# Substitutions in a minibinder against Nob1

The target is endoribonuclease Nob1 from Archaeoglobales, possibly just one domain of it.

Target sequence: MFVIDSTVIFLKKAIFDKMITIPEVIEEIKDSNSRLYLSIINLKVEEAKEEFIERVKEVAKRTGDIYRLSDTDIKLLAKALEHNAVIVTDDYSIQNVAKKLNLKFENVIQRGIEKEFKWIRVCIGCGRRTEKEICEVCGSPTKLRRVKK

Starting binder: PSPKELAMAGLVEITMMAAAVASPEEVREIERVVAEKRREYDAAMAAGASDEELVAILDRYIDRMMDMYNEYERHYRERLRRNQ

This is the structural model for those sequences.
């Protein structure tokens, strides 16, 4: 299971099979493109539990990271602690506290989907593959098509 | 990535491409189709659908969104041509 933050959503990199976040992260997402993205993906939303929030705060105070973490960051760590989940983040303060909690983390992955899922463009008039909006050979419009297999 | 993860990523990609060229009315249609997909997908998960069945649902919506993208792209280019 993966815990994701708003940065992962803004970058459209939430491609994990089992993903969870907190309501505070959803509240940060205001733009129409990210809201559309959220409507497509399978992302679970659960409130952080006070028991785990207090445990995260205790650790963050001992490490000196408490004043570098937002309330949302603390709740994300608490949600990850509850599920023993992997935290997806590039924030060093979150990563430092995750280490002290014996939680795994991963940096935001920038790999696309182009290796396994491919689109091609074809001429509607002659069927030739092209990269152009208008077919170089016959002048007909082109359209996007999925590579089968 | 798993086949289910790849299919979801593909649906995200084609949907975002369609939205980028869509008129406001066409965006509303995209939103309706996405909501339809969520209902079908969530119902299938609740019924205990296999990963293969879930991928098949995603593949149908990918194909549908691709047809929508191609239509909306044509309309978008027509709008650009009129504005030049």
């Amino acid at each position: 299971m993966f815990v994701i933050d708003s940065t992962v959503i803004f970058l459209k990199k939430a491609i994990f099979d089992k993903m969870i976040t907190i309501p505070e992260v959803i509240e940060e997402i205001k733009d129409s493109n990210s809201r559309l993205y959220l409507s497509i993906i399978n992302l679970k939303v659960e409130e952080a539990k006070e028991e785990f929030i207090e445990r995260v705060k205790e650790v963050a105070k001992r490490t000196g990271d408490i004043y570098r973490l937002s309330d949302t960051d603390i709740k994300l760590l608490a949600k990850a602690l509850e599920h023993n989940a992997v935290i997806v983040t590039d924030d060093y303060s979150i990563q430092n506290v995750a280490k002290k909690l014996n939680l795994k983390f991963e940096n935001v992955i920038q790999r696309g989907i182009e290796k396994e899922f491919k689109w091609i463009r074809v001429c509607i008039g002659c069927g030739r593959r092209t990269e152009k909006e208008i077919c170089e050979v016959c002048g007909s419009p082109t359209k996007l098509r999925r590579v089968k297999k | 990535p798993s086949p289910k993860e790849l299919a979801m990523a593909g649906l995200v990609e084609i949907t975002m491409m369609a939205a980028a060229v869509a008129s406001p009315e066409e965006v509303r249609e995209i939103e309706r189709v996405v909501a339809e997909k969520r209902r079908e997908y969530d119902a299938a998960m609740a019924a205990g659908a296999s990963d293969e069945e879930l991928v098949a649902i995603l593949d149908r919506y990918i194909d549908r969104m691709m047809d929508m993208y191609n239509e909306y792209e044509r309309h978008y280019r027509e709008r650009l041509r009129r504005n030049q």

Every structure and outcome here comes from a computer prediction, and none from an assay.

## Helix 2, the helix 1 tip and helix 3

In round 1, if the binder undergoes p.Arg38Ala, its complex with the target is predicted to form about as readily. Arg38, on binder helix 2, hydrogen bonds to the backbone of target Leu38, Ser39 and Ile41, whereas alanine keeps no steady contact. Those bonds look dispensable, perhaps because water can replace them. The starting design remains the template, the best design so far, on which each round builds.

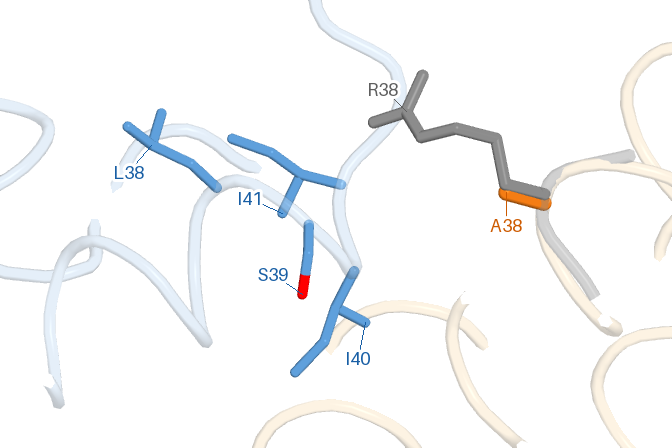
Binder p.Arg38Ala beside target Leu38 to Ile41, with the old side chain gray, the new one orange and target residues blue. Dashes in these pictures mark polar contacts in a single prediction; the text counts only contacts that most of the models share.

Round 2 combines p.Ala9Gly, p.Asp63Leu and p.Met66Val, and the predicted outcome for target engagement is essentially no change. On helix 1, Gly9 only grazes target Ile15, which alanine packs against. On helix 3, Leu63 gives up a salt bridge to target Arg146, and Val66 keeps target Trp119 but loses Leu144 to Arg146. A new hydrogen bond from binder Ser2 to target Asp17 may compensate. None of the substitutions is kept.

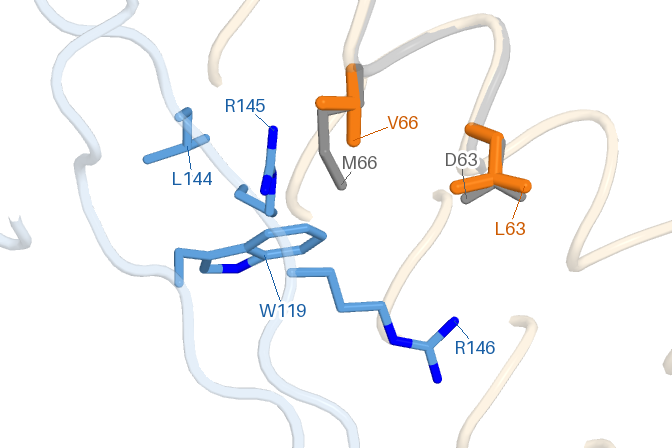
Binder p.Met66Val and p.Asp63Leu with target Trp119 and Leu144 to Arg146.

In silico, round 3's p.Lys4Arg should not appreciably alter affinity. Both side chains form a salt bridge from the start of helix 1 to target Asp17, and arginine adds some packing there. Either positive residue seems to serve, and the template keeps lysine.

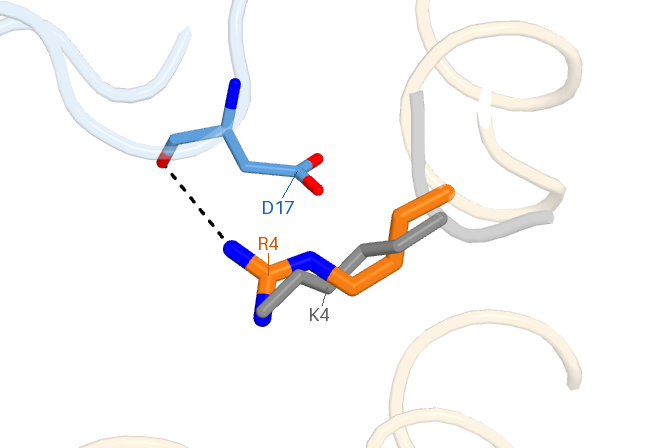
Binder p.Lys4Arg next to target Asp17.

Carrying p.Met66Thr in round 4, the modelled complex appears more stable than the template's. Methionine lies across target Trp119 and Leu144 to Arg146. The shorter threonine instead hydrogen bonds to Trp119, which loses its bond to binder Glu13, while binder Asp63 gains a salt bridge to target Lys148. Valine has a similar shape and brings no gain in round 2, so the hydroxyl may matter, though valine's companion substitutions blur that comparison. Thr66 enters the template.

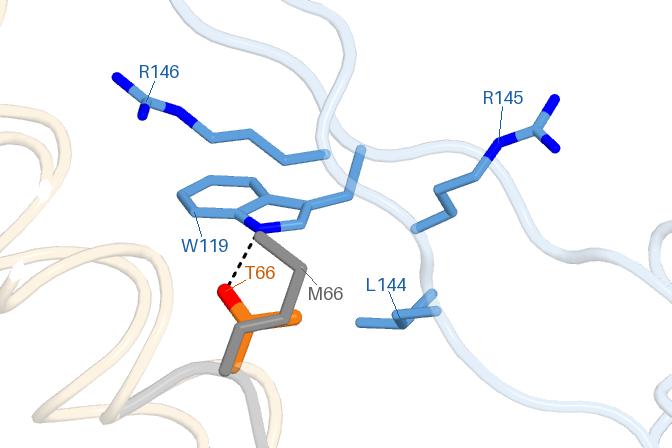
Binder p.Met66Thr with target Trp119 and Leu144 to Arg146.

## Along helix 1 and across to helix 3

In round 5's p.Leu6Gln variant, predicted binding is about as strong as in the template. Leu6 rests against target Glu116, while glutamine just brushes target Ile113. This looks like a rim position with little need for a hydrophobic side chain. Leucine stays.

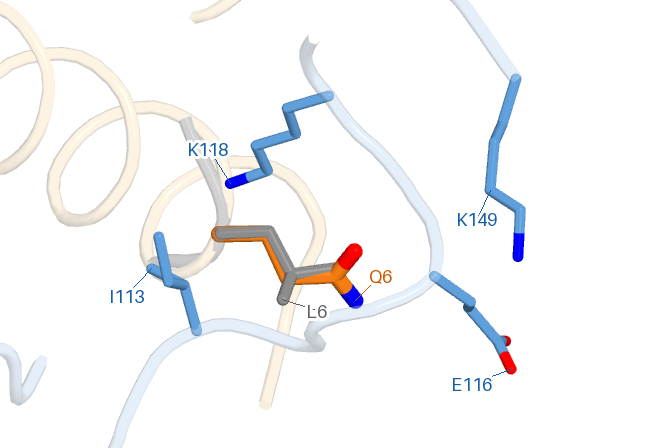
Binder p.Leu6Gln near target Ile113, Glu116 and Lys118.

The round 6 variant, with p.Leu6Asp, p.Met8Trp and p.Ile62Trp, is predicted to bind far less strongly. Asp6 hardly reaches the target. Position 8 leaves target Ile15 and Ile40 for Asn42, and Trp62 trades target Phe117 for Lys118 and Trp119 while keeping Arg146. Binder Leu11 also loses target Ile40, and binder Thr15 and Ile30 lose Leu36. The bulky rings may push the helices off this hydrophobic patch, but no single substitution can be blamed. All are dropped.

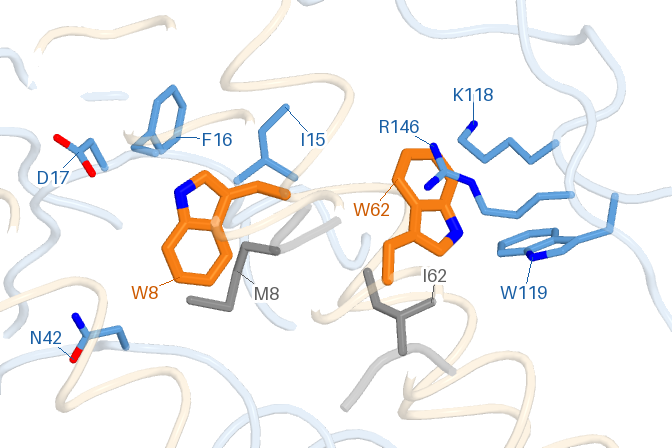
Binder p.Met8Trp and p.Ile62Trp with target Ile15, Asn42, Lys118, Trp119 and Arg146.

If the binder undergoes p.Asp63His in round 7, the complex is expected to form less readily. Aspartate bridges to target Arg146 and Lys148, but the mostly neutral histidine holds neither. Binder Thr66 also loses its hydrogen bond to target Trp119, which returns to binder Glu13. Leu63 is tolerated in round 2 alongside Val66, so the acid may matter chiefly in the arrangement that comes with Thr66. Asp63 stays.

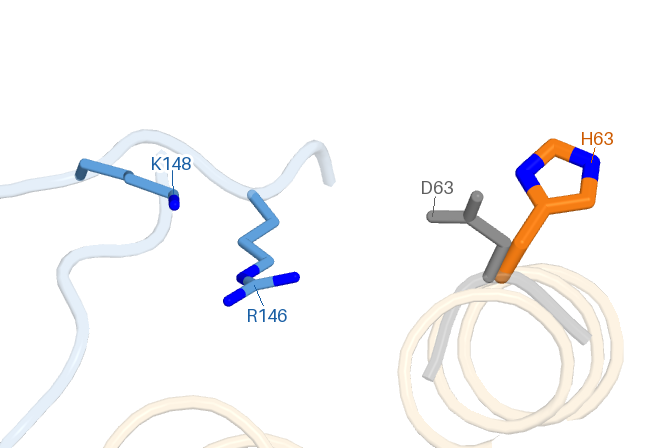
Binder p.Asp63His facing target Arg146 and Lys148.

For round 8's p.Glu13Thr, p.Met16His and p.Arg77Glu, the computed outcome is a large loss. Thr13 still packs on target Trp119. His16 keeps target Tyr37 and reaches Lys12 and Asn33, but abandons Leu36, as does binder Ile30. On helix 3, Glu77 swaps a like-charge neighbor, target Arg121, for another, Glu133. Lost hydrophobic packing and acid-to-acid repulsion are both plausible causes, and the template is unchanged.

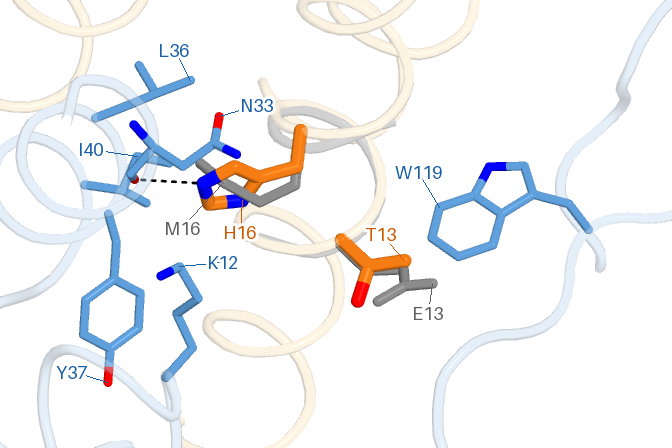
Binder p.Met16His and p.Glu13Thr with target Lys12, Asn33, Leu36, Tyr37 and Trp119.

In silico, round 9's p.Glu5Gln, p.Val12Arg and p.Glu13Gln should lower affinity sharply. Position 5 moves to target Ile15, losing Phe16 and a hydrogen bond to the Asp17 backbone, while Gln13 stays on target Trp119. Arg12 keeps valine's partners, target Tyr37 and Ile40, and adds Ile41 and the Ala14 backbone. Yet binder Leu11, Thr15 and Ile30 lose their hold on Ile40 or Leu36. A long, charged side chain may fit poorly in this nonpolar spot, although it is not tested alone. The set is discarded.

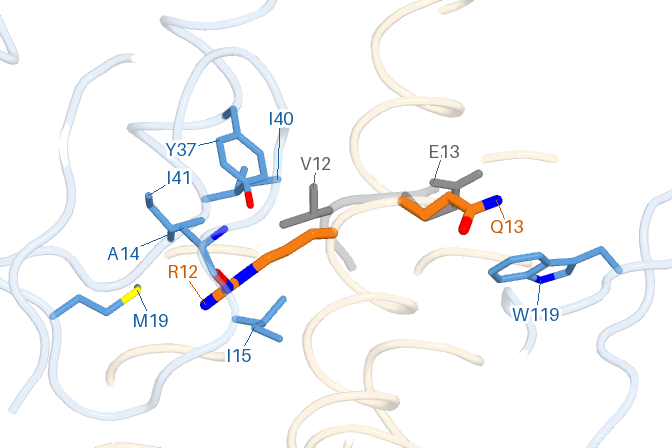
Binder p.Val12Arg and p.Glu13Gln with target Ala14, Tyr37, Ile40, Ile41 and Trp119.

## Helix 2 and the edges of the interface

Carrying p.Glu5Asp, p.Gly10Ser and p.Val34Lys in round 10, the modelled complex appears much less stable than the template's. Asp5 shifts from target Phe16 and Asp17 to Ile15, and Ser10 packs on target Phe117, which glycine only skims. Lys34 still touches target Ile40 but replaces valine's packing on Ser39 with a hydrogen bond to its backbone. Binder Leu11, Thr15 and Ile30 again lose contacts on the hydrophobic patch, suggesting a shifted fit. Nothing carries forward.

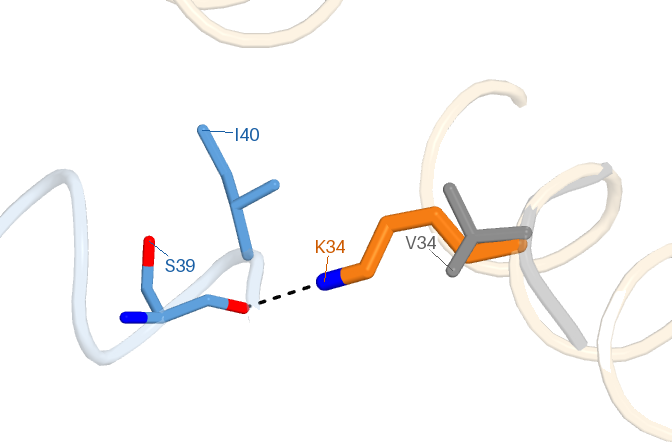
Binder p.Val34Lys by target Ser39 and Ile40, with the old binder superimposed on the new pose.

In round 11's p.Ile30Lys variant, predicted binding is far weaker than in the template. Ile30 packs against target Leu36, whereas lysine scarcely meets it, and binder Met16 slips from Leu36 toward target Lys12. As a lone substitution, this is the clearest evidence that Leu36 needs a hydrophobic partner. Ile30 stays.

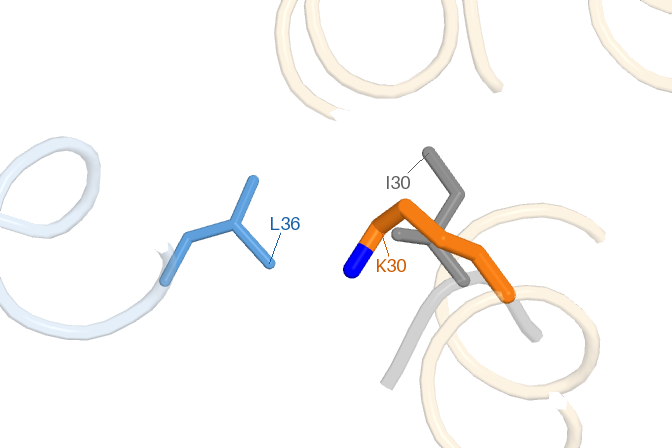
Binder p.Ile30Lys opposite target Leu36.

Round 12's p.Met45Ile variant is predicted to bind about as strongly. Both residues, farther along helix 2, make only glancing contact with target Asn42, so there seems little to gain or lose. Methionine stays.

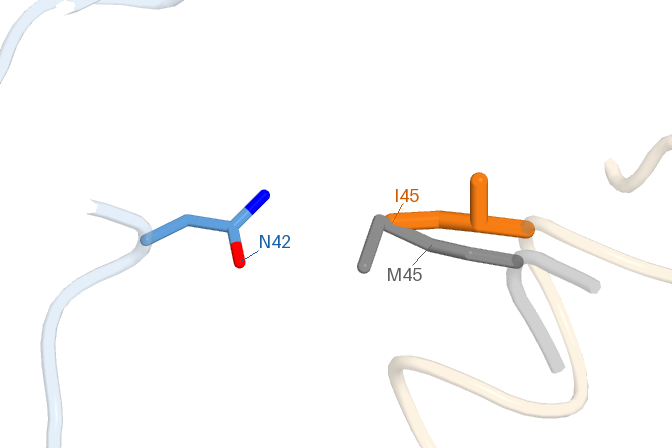
Binder p.Met45Ile near target Asn42.

If the binder undergoes p.Arg77Lys in round 13, the complex is expected to form about as readily. Arginine packs on target Glu133 but sits near the like charge of Arg121. Lysine avoids that neighbor and forms a salt bridge with Glu133. The contacts look more favorable and don't explain the flat result. Arg77 remains.

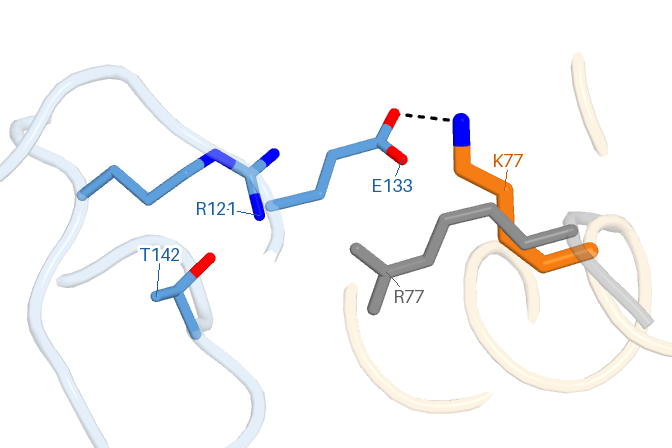
Binder p.Arg77Lys with target Arg121, Glu133 and Thr142.

The computed outcome of round 14's p.Leu6Val, p.Leu11Tyr and p.Arg38Asn is a loss. Val6 keeps target Glu116 and adds Phe117, Tyr11 largely loses leucine's packing on target Ile40, and Asn38 exchanges backbone hydrogen bonds for contact with target Asn42. Binder Thr15 and Ile30 come off Leu36. Since positions 6 and 38 tolerate other single changes, Tyr11 is the likeliest suspect, though unproven. The template stands.

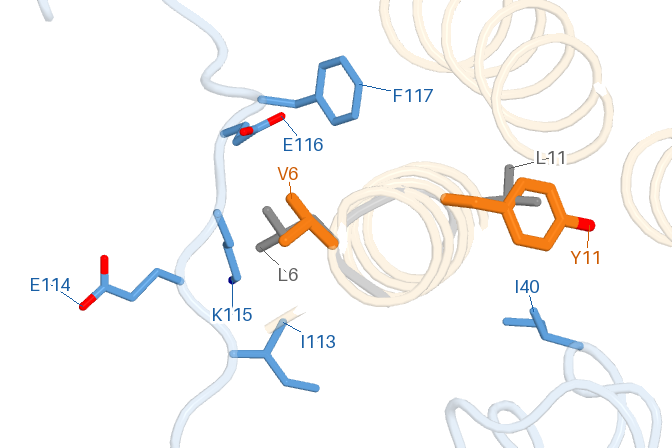
Binder p.Leu6Val and p.Leu11Tyr with target Ile40, Glu116 and Phe117, the old binder superimposed on the new pose.

## Around target Lys115, Asn33 and Leu144

In silico, round 15's p.Lys4Arg, p.Gly10Asp and p.Val27Tyr should raise affinity. Arg4 forms a salt bridge with target Asp17, which Lys4 hardly touches in this template. Asp10 reaches where glycine cannot, pairing with target Lys115 and packing on Lys118 and Trp119. On helix 2, Val27 has no steady contact, but tyrosine packs on target Ser32 and hydrogen bonds to the backbone of Ser32 and Asn33, as well as the Asn33 side chain. Arg4 alone is neutral in round 3, so the other two are likelier contributors, though neither is isolated. All three enter the template.

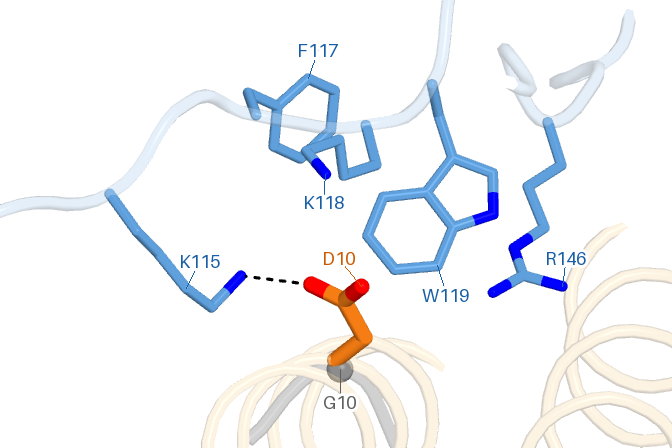
Binder p.Gly10Asp with target Lys115, Phe117, Lys118 and Trp119.

Carrying p.Pro1Ser, p.Glu36Ala and p.Arg38Lys in round 16, the modelled complex appears about as stable as the template's. Binder positions 1 and 36 have no steady target contact before or after. Lys38 gives up arginine's hydrogen bonds and just grazes target Ser39 and Ile41, echoing the tolerance in round 1. None is adopted.

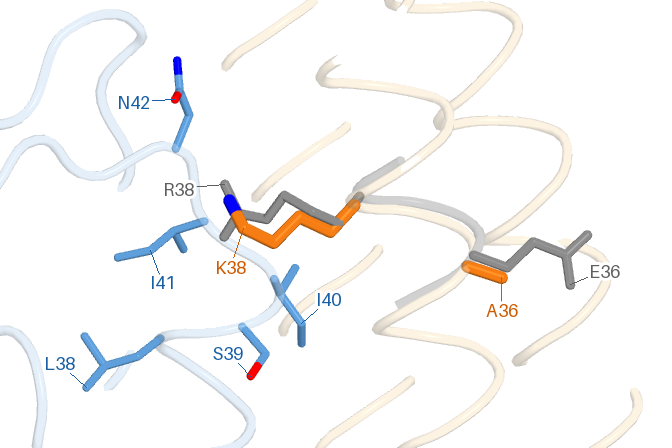
Binder p.Arg38Lys and p.Glu36Ala near target Leu38 to Asn42.

In round 17's variant with p.Ala9Ile, p.Met16Ser and p.Tyr27Met, predicted binding is much weaker than in the template. Ile9 keeps target Ile15 but trades Lys115 for Ile113, and binder Asp10 loses its Lys115 salt bridge. Ser16 retains none of methionine's packing on target Leu36 and Tyr37. Met27 touches Leu36 but lacks tyrosine's hydrogen bonds. Any of these losses could contribute, and the set is dropped.

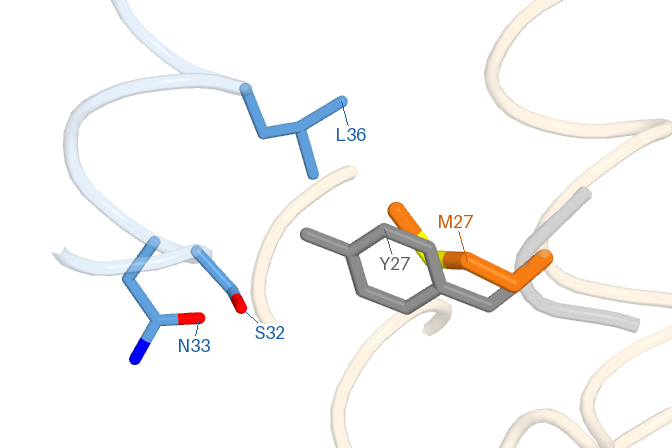
Binder p.Tyr27Met with target Ser32, Asn33 and Leu36.

Round 18's p.Tyr69His variant is predicted to bind about as strongly. Either ring packs from helix 3 onto target Leu144, so the smaller one seems sufficient. Binder Asp10 also switches its salt bridge from target Lys115 to Lys118 without apparent cost. Tyr69 stays.

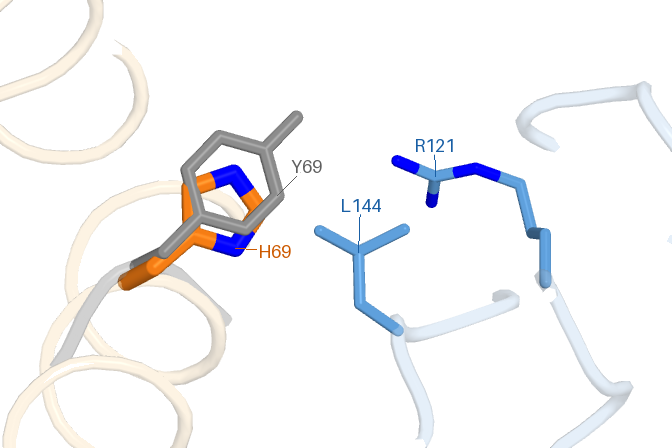
Binder p.Tyr69His with target Arg121 and Leu144.

## What Nob1 wants from a binder

The best design is the round 15 template, carrying p.Lys4Arg, p.Gly10Asp, p.Val27Tyr and p.Met66Thr. It is predicted to bind better than the start, with a confidently modelled interface.

Final binder: PSPRELAMADLVEITMMAAAVASPEEYREIERVVAEKRREYDAAMAAGASDEELVAILDRYIDRMTDMYNEYERHYRERLRRNQ

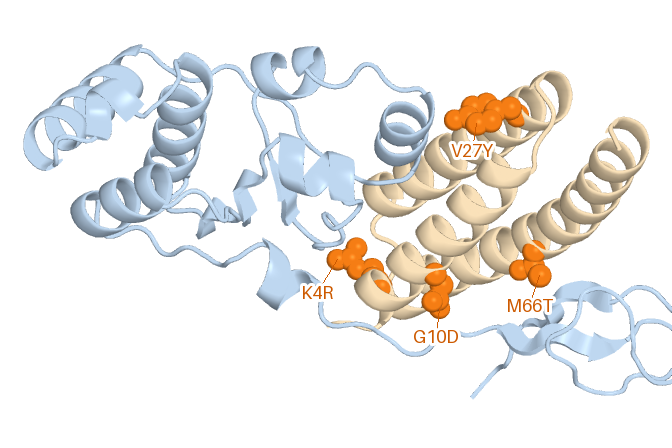
The whole final complex, with the target pale blue, the binder pale orange and side chains that differ from the start as orange spheres.

Above all, the predictions favor snug, mostly nonpolar cover for target Leu36, Tyr37 and Ile40, supplied by binder Met8, Leu11, Val12, Thr15, Met16, Ile30 and Val34. Every large predicted loss disturbs packing on Leu36, although only position 30 is tested alone.

Around that patch, they favor matched polar groups: threonine at binder position 66 for target Trp119, supported by an acid at 63 for Arg146 and Lys148. An acid at 10 near target Lys115 and Lys118 and a tyrosine at 27 reaching Ser32 and Asn33 are favored as a set with Arg4. Binder positions 4 and 77 accept either lysine or arginine, 69 accepts tyrosine or histidine, and 6, 38 and 45 tolerate the single changes tried.

The predictions argue against lysine at 30 and histidine at 63. More tentatively, since the evidence comes from combined substitutions, they disfavor charges at 12 and 34, bulky rings at 8, 11 and 62, polar replacements for Met16, and an acid at 77. New contacts at the edge are not expected to make up for loosening the hydrophobic patch.